Designing a minibinder against an EthD domain-containing protein

This site on an EthD domain-containing protein poses a mixed chemical problem. A helix lies beside a long loop, and together they present hydrophobic side chains, acidic side chains and polar backbone groups. A binder must cover the greasy parts while compensating any polar group that it takes away from water.

Target sequence: MPKNYYVVHSNPVEGREDEYNDWYTNQHLKDVIAVPGFVSAQRYIASDVNEDAPFRYMALYELEGDATEALARMSEAVAQGMVLSDSLHTTFSAVVYDELTPLITND

Starting binder sequence: SEADEREIRRYIREADNAWSILTTFMKIRQRNPDDRELTLAFLEIVYDYLTEQDKKSGLSKMDKIVYDVFERMLKEARAQ

The binder has 80 residues. Its helix 2 runs across target Val78, Leu84 and Phe92, while its helix 4 lies along the target helix from Thr68 to Glu76. All structures and outcomes here are computed predictions, untested by experiment. Each mutant alters the binder and is compared with the best design so far, initially the starting design.

With p.Gln30Glu/p.Val69Ala, predicted affinity decreases. Beforehand, Gln30 on helix 2 grazes target Met82, Val83 and Leu84, and Val69 on helix 4 rests on target Ser75. The mutant cannot be placed reliably, so its contacts are unknown. Either a negative charge beside the loop or the loss of packing could be responsible.

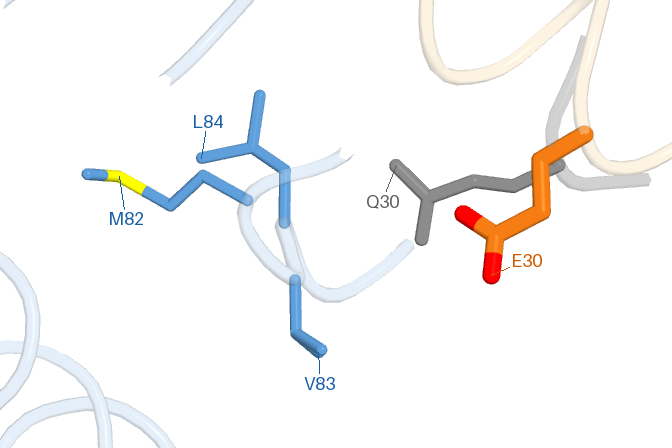
Binder p.Gln30Glu, with the old side chain in gray, the new one in orange and target Met82, Val83 and Leu84 in blue. In every panel, a dashed line is a polar contact in that particular model; the text follows the consensus of the predictions, so the two can differ.

The mutant p.Thr24Arg/p.Arg31Ile also decreases predicted affinity. On helix 2, Thr24 only brushes target Thr90, while Arg31 forms a salt bridge with target Asp86. Isoleucine cannot keep that charge pair, but with no dependable model of the complex, neither change can be singled out.

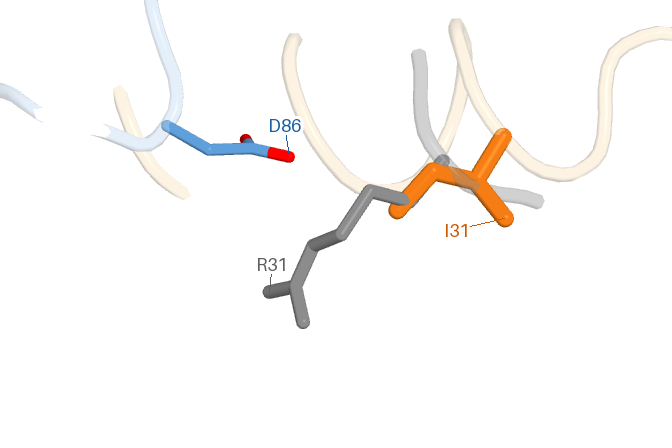
Binder p.Arg31Ile beside target Asp86.

For p.Thr24Ala/p.Arg72Ser, predicted affinity is about the same. Neither new residue keeps a steady contact, so the salt bridge from Arg72 on helix 4 to target Glu76 disappears. That bridge may be worth little, or new packing elsewhere, including binder Met73 against target Ala79, may compensate.

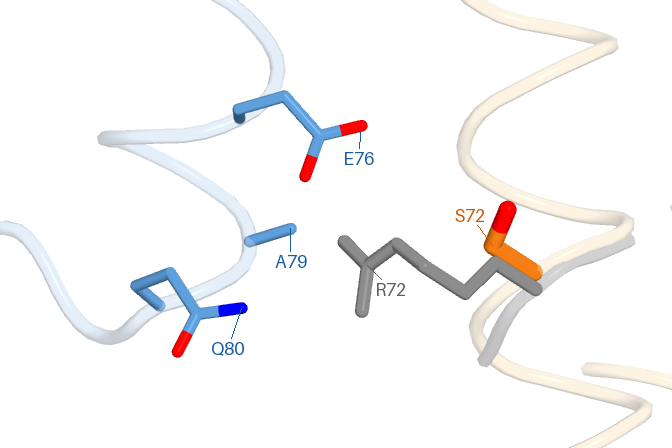
Binder p.Arg72Ser with target Glu76, Ala79 and Gln80.

The change p.Trp19Leu leaves predicted affinity essentially unchanged. The tryptophan on helix 2 lies against target Met74 and Ser75, whereas leucine only skims target Tyr6, Ser75 and Phe92. Binder Lys61 gains contact with target Thr68. The large ring appears dispensable in this setting.

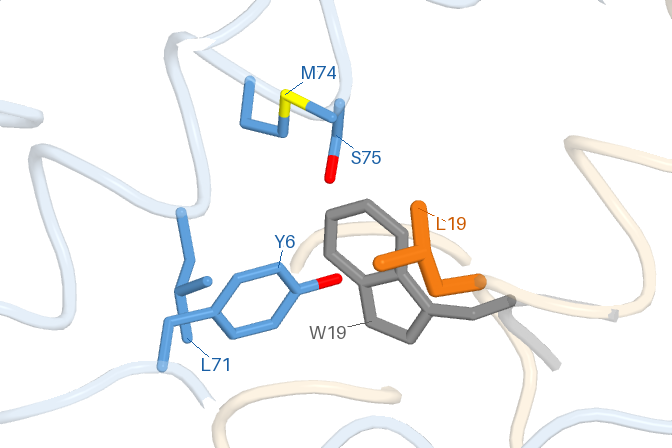
Binder p.Trp19Leu among target Tyr6, Leu71, Met74 and Ser75.

With p.Leu22Ile, predicted affinity decreases. Leu22 on helix 2 sits against target Ser75 and Val78, and the mutant yields no trustworthy arrangement of the two proteins. Since these side chains are isomers, shape is the likely issue: isoleucine branches next to the backbone, which restricts how it fits on a helix.

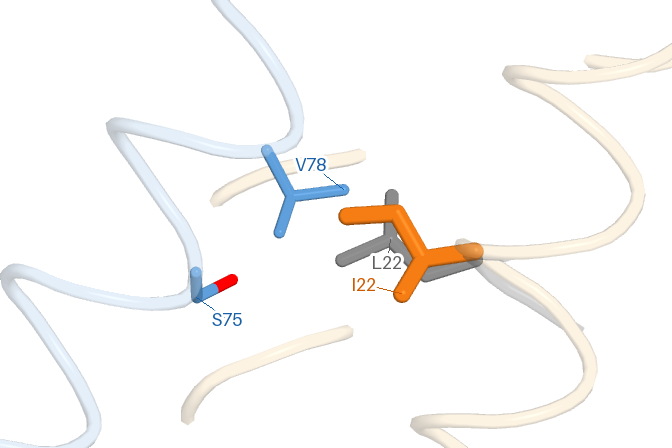
Binder p.Leu22Ile beside target Ser75 and Val78.

After p.Arg31Lys, predicted affinity holds steady. Lysine preserves both the packing and the salt bridge with target Asp86, suggesting that either long, positive side chain serves here.

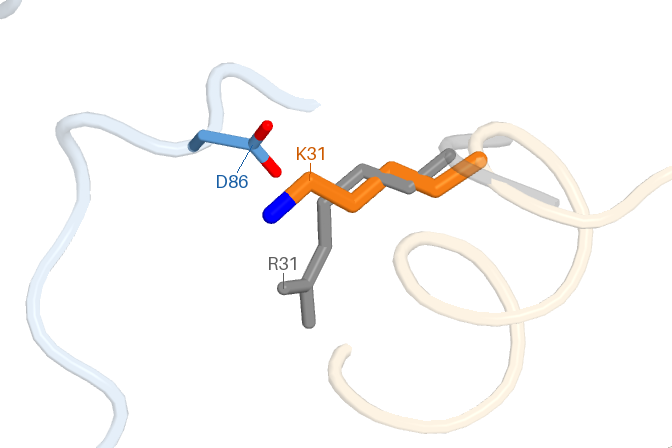
Binder p.Arg31Lys beside target Asp86.

The change p.Arg29Lys likewise makes little difference to predicted affinity. Arg29 on helix 2 scarcely reaches target Ala79, and lysine has no lasting contact, so there seems little to lose. The starting design remains the best design so far.

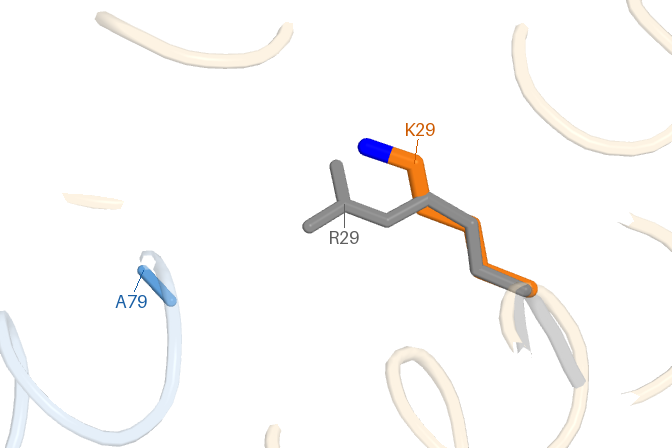
Binder p.Arg29Lys near target Ala79.

With p.Lys27Gln, predicted affinity increases. Lys27 on helix 2 leans on target Leu84 and hydrogen bonds to the backbone of target Leu88. Glutamine gives up that packing but bonds to the backbone of both Ser85 and Leu88. Its neutral amide can donate and accept hydrogen bonds, which plausibly suits an exposed loop backbone. Binder Met26 also gains packing against target Leu84, and binder Met73 against target Ala79. This change is carried forward.

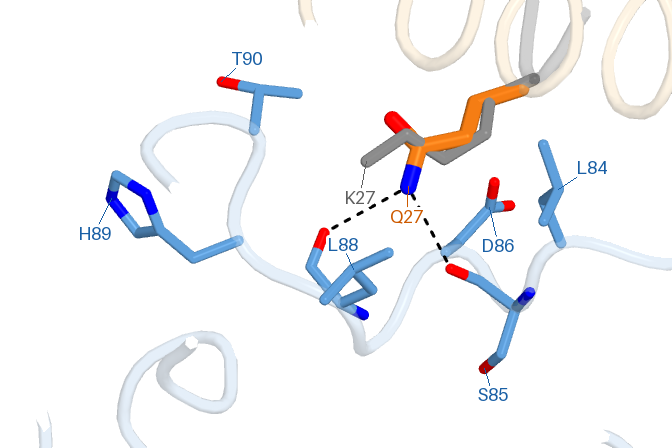
Binder p.Lys27Gln with target loop residues including Leu84, Ser85 and Leu88.

On this new background, p.Arg72Gln leaves predicted affinity about level. The salt bridge to target Glu76 is lost again, with no steady contact in its place. Surface charge pairs often gain little over their interactions with water, which may be the case here.

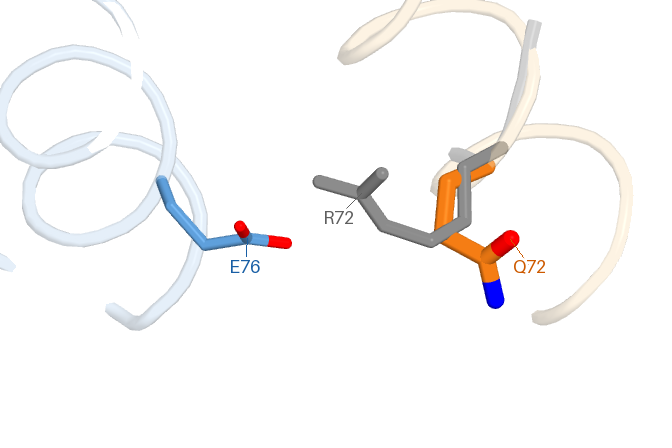
Binder p.Arg72Gln near target Glu76.

The mutant p.Ser20Ala shows no clear shift in predicted affinity. Ser20 on helix 2 hydrogen bonds to the backbone of target Thr90, while alanine instead touches target Phe92. A polar contact seems to be traded evenly for a small hydrophobic one.

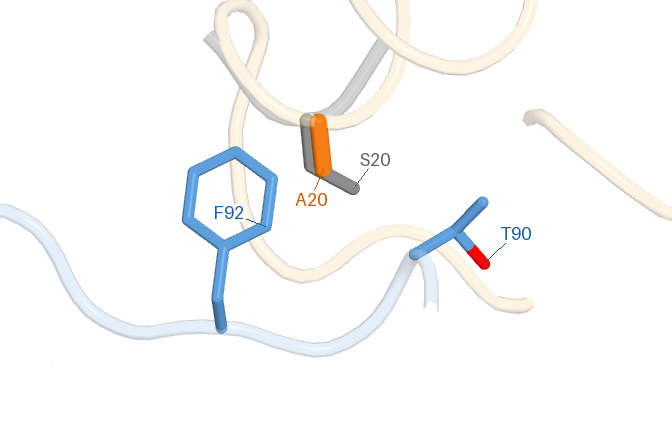
Binder p.Ser20Ala with target Thr90 and Phe92.

For p.Lys61Arg/p.Met73Ile, both on helix 4, predicted affinity decreases. Arginine packs against target Thr68, which lysine only grazed, and isoleucine keeps methionine's contact with target Ala79. Binder Tyr11 even gains contact with target Thr90. These contacts do not explain the decrease.

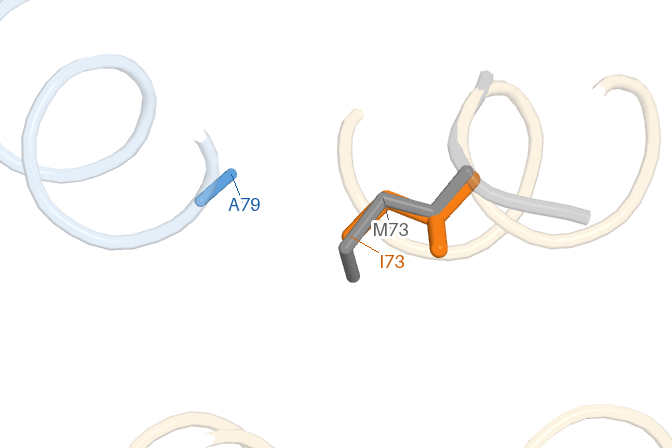
Binder p.Met73Ile beside target Ala79.

The pair p.Trp19Arg/p.Leu22Tyr decreases predicted affinity. In the best design so far, binder Trp19 covers target Met74, Ser75 and Phe92, and arginine exchanges this for a hydrogen bond to the backbone of target Ala94. Tyrosine retains leucine's contact with target Val78, adds packing against Ser75 and bonds to the target backbone at Ser75 and Ala79. The new bonds may not repay the cost of taking polar groups out of water, although the two changes cannot be separated.

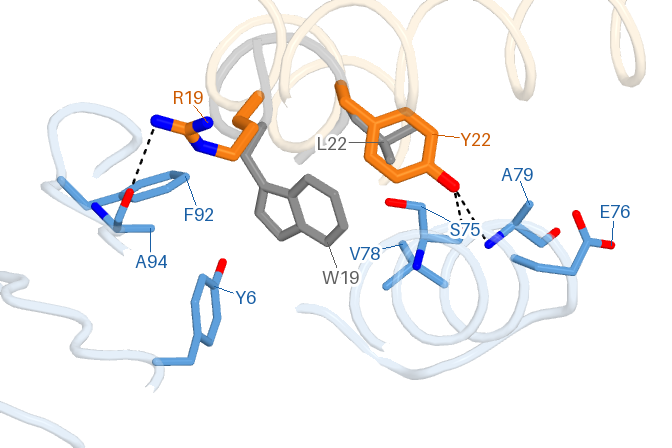
Binder p.Trp19Arg/p.Leu22Tyr with target residues including Ser75, Val78, Ala79, Phe92 and Ala94.

With p.Ser20Leu/p.Leu22Phe, predicted affinity stays much the same. Leucine swaps serine's bond to target Thr90 for packing against Phe92, and phenylalanine extends the contact at target Val78 to Ser75 and Ala79. Meanwhile binder Val69 and Met73 lose their contacts with target Ser75 and Ala79, so helix 2 may simply be taking over surface from helix 4.

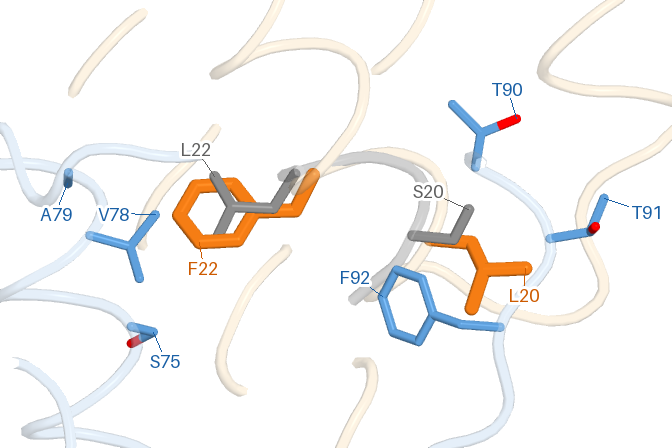
Binder p.Ser20Leu/p.Leu22Phe with target residues including Ser75, Val78, Ala79, Thr90 and Phe92.

Under p.Gln30Met/p.Arg72His, predicted affinity decreases. Binder Gln30 by now hydrogen bonds to the backbone of target Leu84, and methionine replaces that bond with packing against target Val83 and Leu84. Histidine loses the salt bridge to target Glu76. Because earlier mutants tolerate losing that bridge, the change at position 30 is the likelier cause, though it is not isolated.

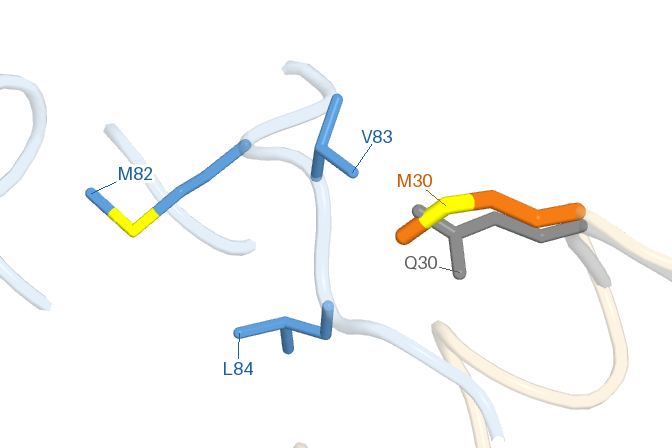
Binder p.Gln30Met beside target Met82, Val83 and Leu84.

With p.Thr23Val/p.Met26Gln, both on helix 2, predicted affinity increases greatly. Valine keeps threonine's contacts with target Leu84 and Phe92, but offers these hydrophobic neighbors a methyl group in place of a hydroxyl. Gln26, like the methionine before it, lies against target Val78 and Leu84. It also trades contact with target Ala79 for Gly81 and hydrogen bonds to the backbone of target Met82. Nearby, binder Gln27 gains packing against target Leu84, and binder Arg29 bonds to the backbone of target Val78. A better hydrophobic match and better backbone pairing could each contribute, and their shares are unknown. Both changes are carried forward.

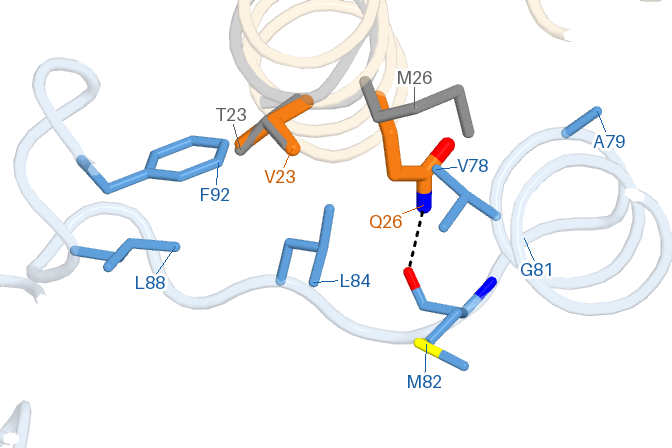
Binder p.Thr23Val/p.Met26Gln with target residues including Val78, Gly81, Met82, Leu84 and Phe92.

Against this design, p.Glu14Gln leaves predicted affinity about unchanged. Position 14 is on helix 1, where neither side chain steadily meets the target. Hydrogen bonds from binder Trp19 to target Tyr6 and from binder Ser20 to target Thr90 drop out, suggesting that neither is critical.

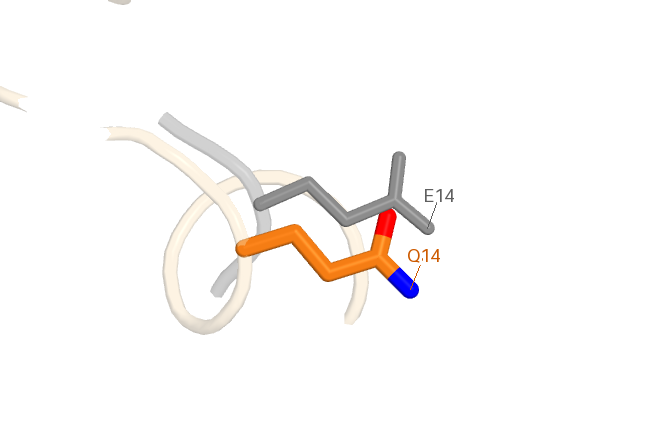
Binder p.Glu14Gln, with no target residue close enough to be drawn.

When p.Thr24Ala is made alone, predicted affinity hardly moves. Alanine, like threonine, only brushes target Thr90, as fits a position at the rim. The bond from binder Ser20 again disappears without evident cost.

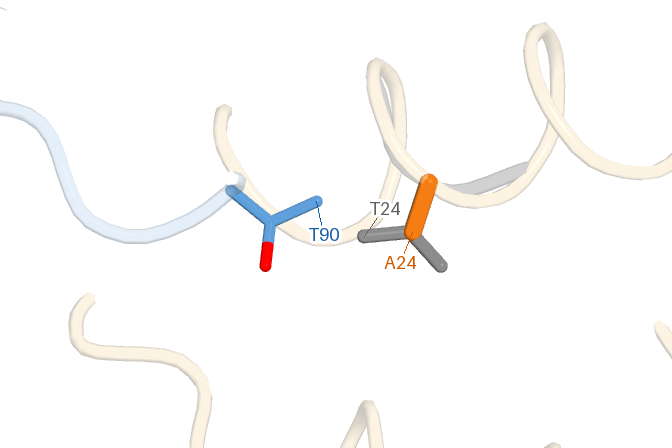
Binder p.Thr24Ala near target Thr90.

With p.Val23Arg/p.Gln30Met, predicted affinity decreases sharply. Arginine still lies against target Leu84 and Phe92, but brings bulk and charge to a hydrophobic spot. Methionine again exchanges the backbone bond to target Leu84 for packing. Binder Ile65 and Val69 also lose contact with target Leu71 and Ser75, respectively. Arginine may be wedging the surfaces apart, though both changes could share in the loss.

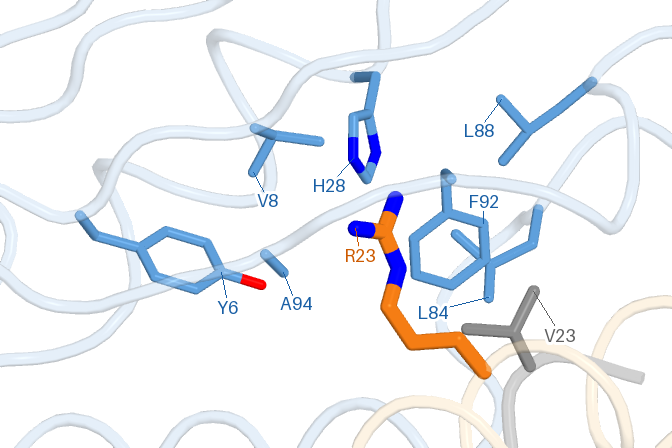
Binder p.Val23Arg among target residues including Tyr6, Leu84, Leu88 and Phe92.

The change p.Gln27Asn decreases predicted affinity. Glutamine bonds to the target backbone at Ser85 and Leu88, whereas asparagine bonds at Leu84 and rests against target Asp86. Binder Trp19 and Arg31 lose contacts too. The amide is the same, but on a side chain one methylene shorter it apparently cannot reach the same partners.

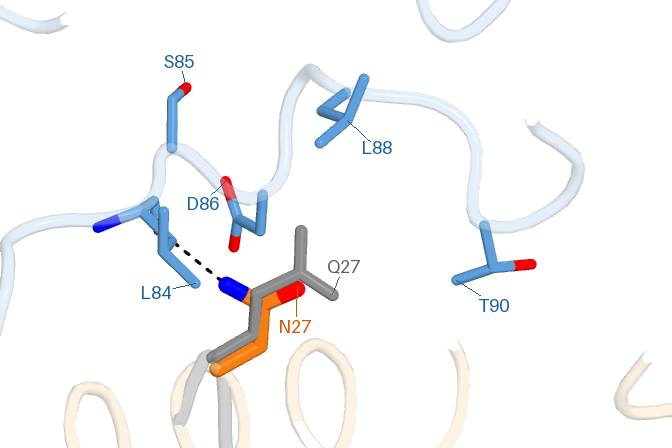
Binder p.Gln27Asn with target Leu84, Ser85, Asp86, Leu88 and Thr90.

The best design overall carries p.Thr23Val/p.Met26Gln/p.Lys27Gln. Its predicted affinity is far above that of the starting design, and its interface is modelled with confidence.

Final binder sequence: SEADEREIRRYIREADNAWSILVTFQQIRQRNPDDRELTLAFLEIVYDYLTEQDKKSGLSKMDKIVYDVFERMLKEARAQ

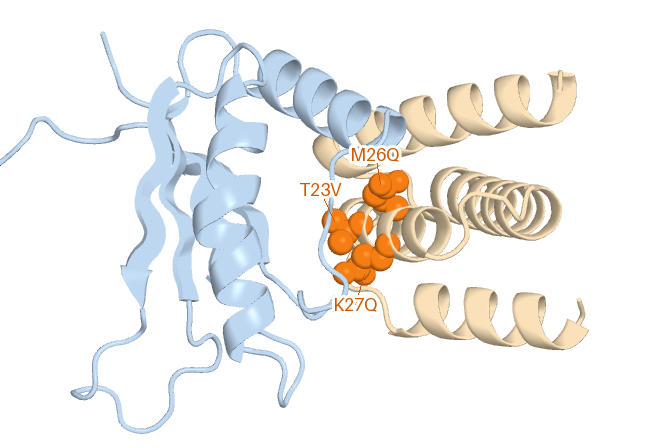
The whole final complex, with the target in pale blue, the binder in pale orange and the side chains that differ from the start as orange spheres.

The predictions favor a binder whose helix 2 covers target Val78, Leu84 and Phe92 while hydrogen bonding to the neighboring loop backbone. Glutamine at binder position 27 has the clearest support, outperforming both lysine and asparagine. A small hydrophobic valine at 23 and a glutamine at 26 are favored as a pair, and glutamine at 30 appears worth keeping, though it is only ever replaced alongside another change. Around this core, leucine suits binder position 22, arginine or lysine at 31 pairs with target Asp86, and binder Ile65, Val69 and Met73 supply nonpolar packing along the target helix. Binder positions 14, 20, 24 and 72 show some freedom, and 19 accepts leucine.

The predictions argue against isoleucine at binder position 22 and a shortened amide at 27. Less directly, from paired changes, they also disfavor a bulky charge at 23, giving up the amide at 30 or the positive charge at 31, and combining arginine at 19 with tyrosine at 22. What they reward is nonpolar side chains on the target's hydrophobic patch, together with neutral amides long enough to reach its loop backbone.